Mutations in a minibinder against a molluscan phosphohistidine phosphatase-like protein

A loop tyrosine, lying against both a histidine and a methionine of the binder, marks the site studied here. The target is a 14 kDa phosphohistidine phosphatase-like protein from Mollusca, possibly one domain of it, and the binder has 91 residues.

Target sequence: MAGTGVAASTIQSPGSFKNPKLQAVIDVDIDKNGKMKYILLKIHDPDKDREFKHVVRGYTRFEYHSDIYNDAAPNIEARELDCEIVGGGRLQHDHSKKSIHIYGYSQAYGRADHRITAALLQRKFHEYENITWSNDGY

Starting binder: NIELRIPLKFLKHQVMRPLDGDDADQIPPDVLAVIHELIELITQLIAEPSDEIFDQARDALDRFDASGLPTRAEIAELRETYERAYGLANA

Predicted starting complex, target first:
């Protein structure tokens, strides 16, 4: 399955959260350029309501999705939040062309729901017209 | 207990690392079974620490070591993380 991020962006965007701990976590942190592995994280406060959010982390410096998790999770968990990897994939990001393509999967953690990732990326990169995703590739 | 969860999660994800490699489909089935056993045991420890489960995890780490899949540096890190978690659970 493939598509653009535009369809996912019609979902009501979680612009703010009741829990300030969730609000404080950056939604998207990815490298400006390159082909990179990425993970989709689901975070929530285990001591409070069922409020949760997804965040995206992706960096060219890591060869494995697990290394991204081990890099990102400590900061989130130090805020007294529970952090769960709910899949991975890859990003091809070209900042000069304002283009992101989301694809692939993690053999260890499965394929992230790339529609969720696309919506998060479209919110951060609101001026981009070429955010696309595919369930194909590796 | 947050202090214990952190090293156990680190250990879990370090054990999962070979499953994400380009040649993960070439891991011998008996080694793959040990990896999955470790993941399950560590997941149980995250939910509820137990000396019995720690003992089983140590035995599985010994079999993972003996498989030759992890490098000497990788297995040393796994064992160090395991011992840190075990020490915290029994403090």
């Amino acid at each position: 399955m493939a598509g653009t991020g535009v369809a996912a962006s019609t979902i009501q965007s979680p612009g703010s959260f009741k829990n300030p701990k969730l609000q404080a976590v950056i939604d998207v942190d990815i490298d400006k350029n390159g082909k990179m592995k990425y993970i989709l994280l689901k975070i929530h406060d285990p001591d409070k309501d069922r409020e949760f959010k997804h965040v995206v982390r992706g960096y060219t410096r890591f060869e494995y999705h697990s290394d991204i998790y081990n890099d990102a999770a400590p900061n989130i968990e130090a805020r007294e939040l529970d952090c769960e990897i709910v899949g991975g994939g890859r990003l091809q990001h070209d900042h000069s062309k304002k283009s992101i393509h989301i694809y692939g999967y993690s053999q260890a953690y499965g394929r992230a729901d790339h529609r969720i990732t696309a919506a998060l990326l479209q919110r951060k990169f609101h001026e981009y017209e070429n955010i696309t995703w595919s369930n194909d590739g590796y | 207990n947050i202090e214990l969860r952190i090293p156990l999660k680190f250990l879990k994800h370090q054990v999962m690392r070979p499953l994400d490699g380009d040649d993960a489909d070439q891991i011998p089935p008996d080694v793959l079974a040990v990896i999955h056993e470790l993941i399950e045991l560590i997941t149980q420890l995250i939910a509820e620490p137990s000396d019995e489960i720690f003992d089983q995890a140590r035995d599985a780490l010994d079999r993972f070591d003996a498989s030759g899949l992890p490098t000497r540096a990788e297995i040393a890190e796994l064992r160090e993380t395991y011992e840190r978690a075990y020490g915290l659970a029994n403090a």

The tyrosine is the target's Y109. The binder's first helix runs across it and past the target's acidic D67, E77 and D82. All structures and effects come from computational prediction, and none has been confirmed by experiment. Each variant is made from, and compared with, the best design so far, called the incumbent.

(1) G21I places a branched side chain in the loop after the binder's first helix, where glycine's backbone hydrogen-bonds to the target's Q107. The variant scores below the starting design. Isoleucine rests against the target's Y64, but the Q107 bond disappears, as does one from binder Q14 to target N70. The loop may need backbone freedom that isoleucine restricts.

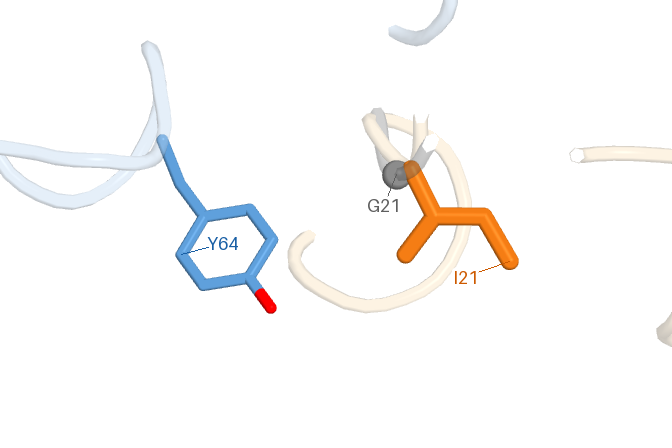
G21I beside target Y64, with the old side chain in gray, the new one in orange and target residues in blue. Each close-up shows one of several predicted models, with close polar atoms joined by dashes; a bond that most other predictions lack is treated as absent in the text.

(2) I2R changes a residue at the start of the helix that only grazes the target's E77. The predicted effect is positive, and R2 is carried forward. Arginine hydrogen-bonds to the backbone of target E77 and lies along E80. Its length and positive charge probably suit this acidic patch.

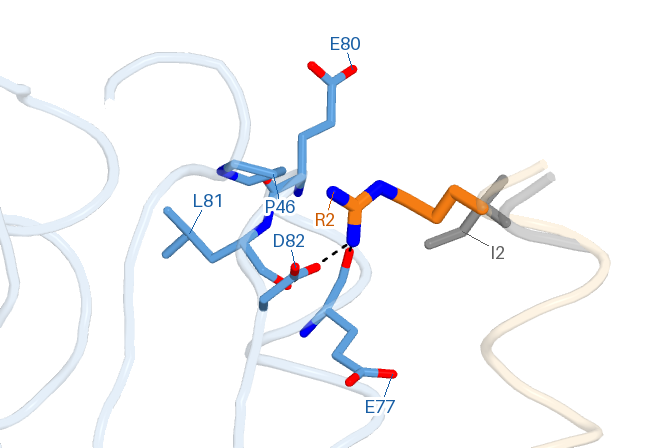
I2R with target E77, E80, L81 and D82.

(3) M16E puts a carboxylate where methionine packs against the target's A108 and Y109. This variant scores below the incumbent. Glutamate keeps touching Y109 and hydrogen-bonds to it, but the A108 contact goes, along with the bond from binder G21 to target Q107. The new bond apparently does not repay the loss of nonpolar packing.

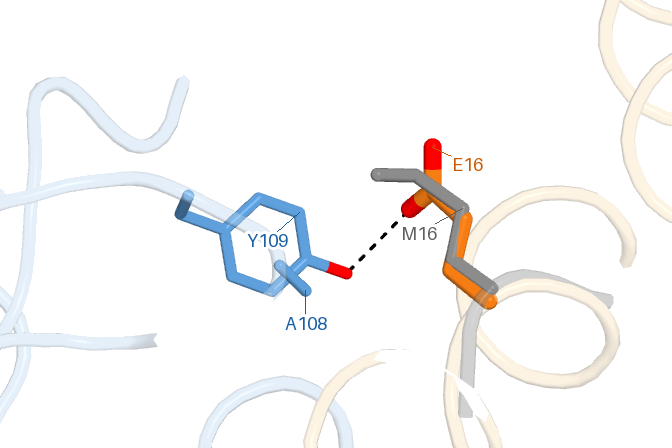
M16E with target A108 and Y109.

(4) R2E reverses the charge of the arginine that bonds to the target's E77 backbone and lies along E80. The predicted effect is negative. Glutamate finds no lasting partner, and binder I6 loses its contact with target E77. It cannot donate arginine's hydrogen bond and is probably repelled by the nearby acids.

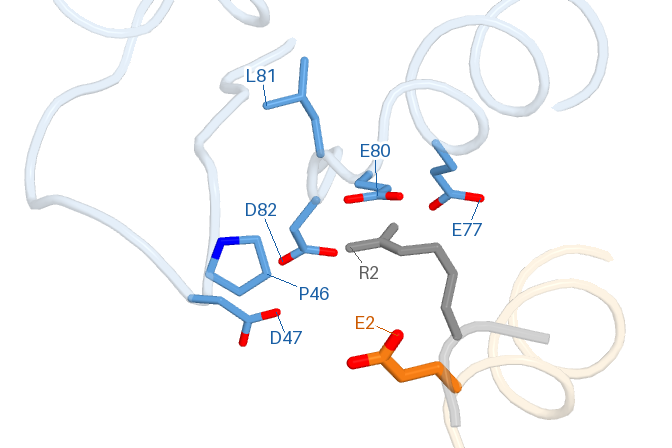
R2E with target E77, E80, L81 and D82.

(5) H13N replaces a mid-helix histidine that packs against the target's Y69, I85 and Y109 and hydrogen-bonds to Y109. The result scores below the incumbent. Asparagine retains the hydrogen bond and the Y69 contact but no longer packs on I85 or Y109, and binder K9, R17 and D20 also lose contacts. The ring therefore seems to matter for the space it fills.

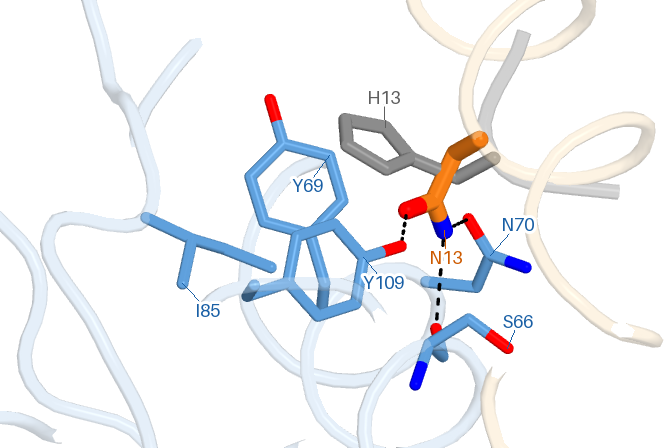
H13N with target Y69, I85 and Y109.

(6) M16Q substitutes a neutral amide of similar length for the methionine lying on target A108 and Y109. It scores far below the incumbent. Glutamine touches only Y109. Since an uncharged replacement also loses A108, polarity is a likelier problem than charge alone, although the contacts do not explain why the drop exceeds glutamate's.

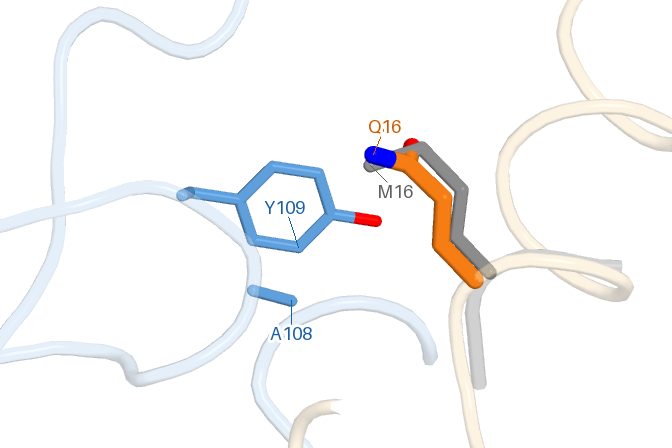
M16Q with target A108 and Y109.

(7) M16R brings a long, positive side chain to the same contact with target A108 and Y109. The predicted effect is strongly negative. The model cannot place this binder with confidence, so no new contacts can be described. With glutamate and glutamine, the result suggests that this spot prefers a nonpolar side chain.

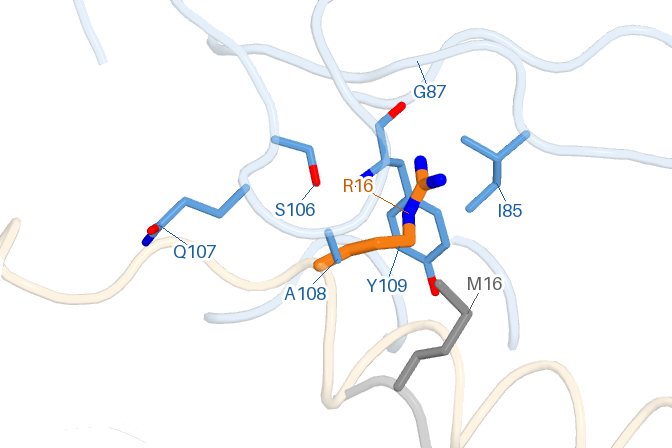
M16R, overlaid on the earlier design's pose, with target S106, Q107, A108 and Y109.

(8) P7R replaces a proline in the first helix that has no consistent contact with the target. The variant scores above the incumbent, and R7 is kept. Arginine makes no consistent contact either, so the contacts do not explain the gain. Removing proline may regularize the helix, or the added charge may complement the acidic site from a distance.

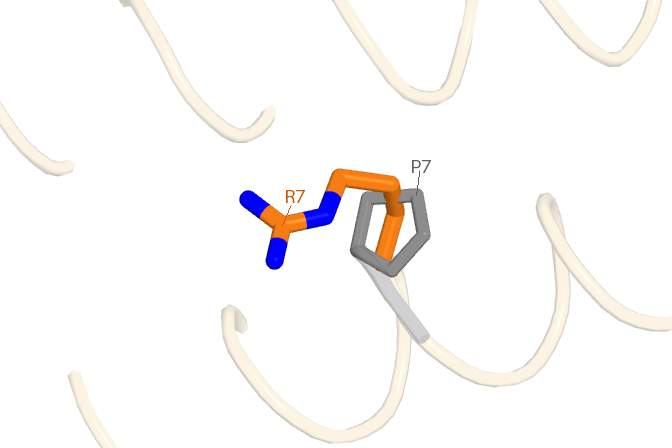
P7R, with no target residue near enough to be drawn.

(9) F10K exchanges a phenylalanine resting on the target's N70 for lysine. Here the predicted effect is positive, and K10 joins the incumbent. Lysine only brushes N70, and binder K9 loses its salt bridge to target E77, so no new contact accounts for the improvement. A flexible, positive side chain may suit these polar surroundings better than an aromatic ring.

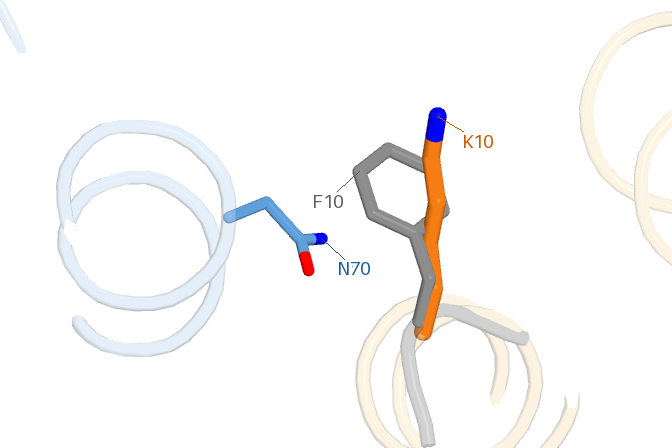
F10K with target N70.

(10) R2A truncates an arginine that now bonds to the backbones of target E77 and L81, lies along E80 and forms a salt bridge with D82. The variant falls far below the incumbent. Alanine holds no contact, and binder D20 loses a bond to the target's A108 backbone. Binder K9 gains salt bridges to target E77 and D82, but these evidently cannot replace arginine's network.

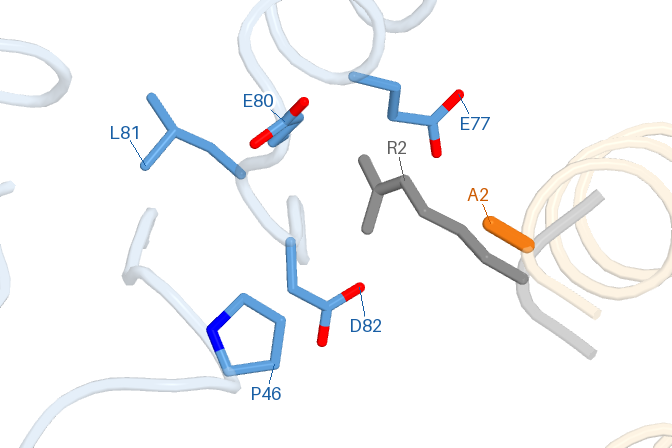
R2A with target E77, E80, L81 and D82.

(11) I6G removes a helical side chain that packs against the target's E77. The predicted effect is neutral, and I6 stays. Glycine scarcely reaches E77, and binder R2 loses its bonds to the target backbone, while binder K9 gains a hydrogen bond to target Y69. These changes may offset one another, and isoleucine's packing appears dispensable.

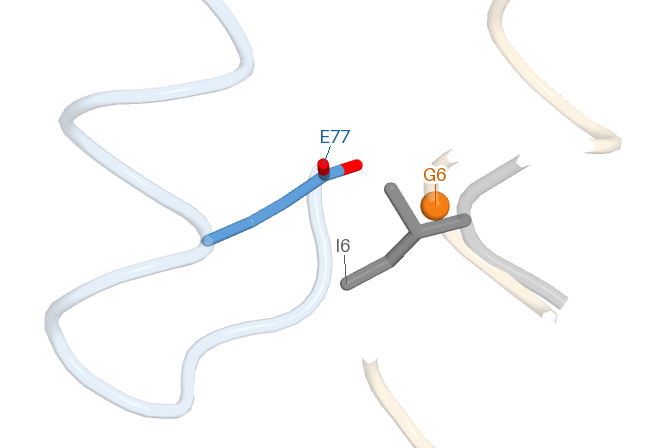
I6G with target E77.

(12) K10R swaps one positive residue for another at a position in light contact with the target's N70. The variant scores level with the incumbent, which keeps K10. Arginine forms a salt bridge with target E77, but an exposed ion pair may gain little over contact with water.

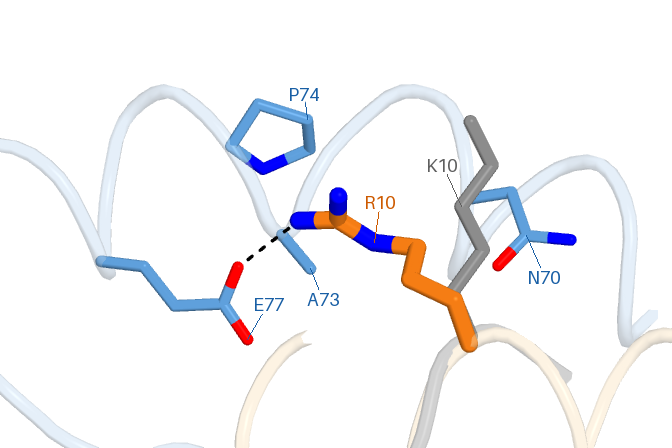
K10R with target N70, A73, P74 and E77.

(13) R17L puts leucine in place of a helical arginine that lies against the target's Y64 and D67 and forms a salt bridge with D67. The predicted effect is strongly negative. No reliable binding arrangement emerges. Leucine is shorter and cannot pair with aspartate, which suggests that arginine's reach and charge help to position the helix.

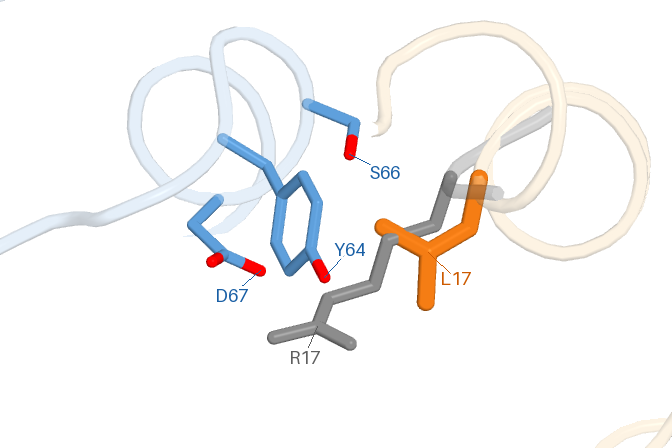
R17L with target Y64, S66 and D67.

(14) K9Y replaces the lysine that hydrogen-bonds to the backbone of C83, in a target strand. This variant scores far below the incumbent. Its placement on the target is too uncertain to read contacts from. Plausibly, a rigid, neutral ring cannot follow lysine's slender path to the strand between acidic neighbors.

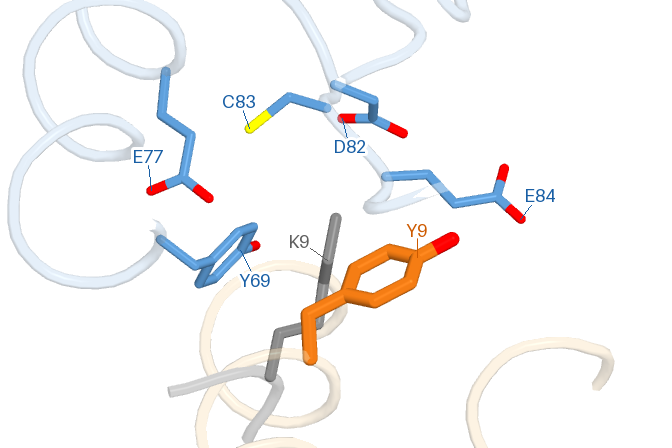
K9Y with target Y69, E77, D82, C83 and E84.

(15) R2L offers a sizeable nonpolar side chain in place of the arginine engaging target E77, E80, L81 and D82. The predicted effect is negative by a wide margin. Leucine merely skims E77 and E80, though binder K9 picks up a salt bridge to target D82. Isoleucine, glutamate, alanine and leucine all trail arginine here, pointing to its combination of reach, charge and hydrogen-bond donors.

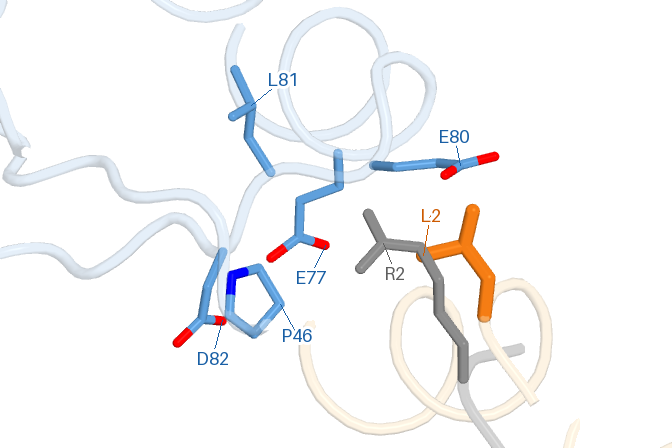
R2L with target E77, E80, L81 and D82.

(16) D20T alters a well-connected aspartate at the end of the helix. It forms a salt bridge with the target's K37, hydrogen-bonds to H65, S106 and the backbones of H65, Q107 and A108, and packs on H65 and A108. The variant scores above the incumbent, and T20 is adopted. Threonine hydrogen-bonds to target H65 and S66, partly through the backbones, and packs against both and Y109. Binder D22 takes over the K37 salt bridge and binder R17 gains contact with target S66, while the G21 bond to target Q107 and the D22 bond to target Y138 lapse. A small, neutral hydroxyl residue probably fits against this target helix at less cost than burying a carboxylate.

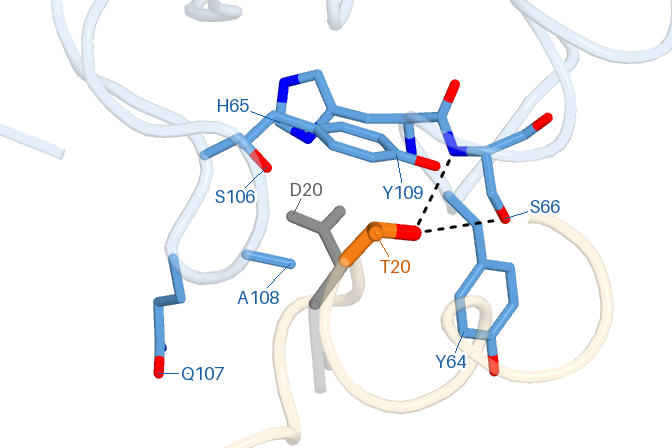
D20T with target H65, S66, S106, Q107, A108 and Y109.

The best design overall carries I2R+P7R+F10K+D20T. It scores far above the starting design, and its interface is predicted with confidence.

Final binder: NRELRIRLKKLKHQVMRPLTGDDADQIPPDVLAVIHELIELITQLIAEPSDEIFDQARDALDRFDASGLPTRAEIAELRETYERAYGLANA

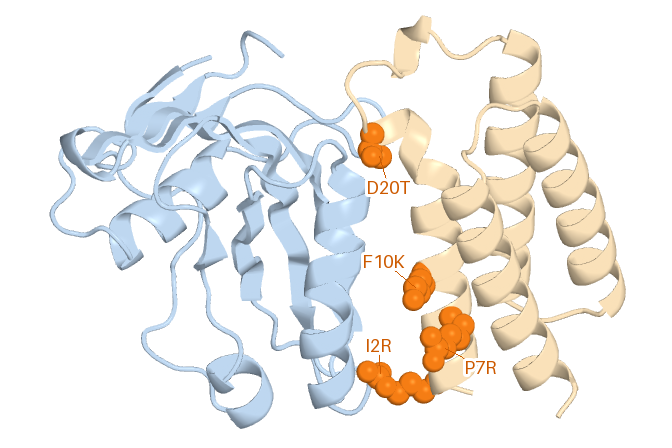
The final complex, with the target in pale blue, the binder in pale orange and the side chains that differ from the start as orange spheres.

Against this target, the predictions favor a helix that meets the acidic residues with long, positive side chains: binder R2 at target E77 through D82, K9 at the target's C83 backbone, and R17 at target D67. Near the target's Y109 they favor a histidine ring at binder position 13, nonpolar methionine at 16 and threonine at 20, the last bonding to target H65 and S66, followed by glycine at 21. Binder R5 and D22 add modelled salt bridges, to target D82 and to K37 and R90 respectively, but neither is mutated here.

At the margins, arginine is preferred to proline at binder position 7, lysine or arginine serves at 10, and position 6 tolerates glycine. The predictions disfavor acidic or nonpolar residues at 2, tyrosine at 9, asparagine at 13, polar or charged residues at 16, leucine at 17 and isoleucine at 21. An added hydrogen bond or salt bridge does not by itself raise predicted binding.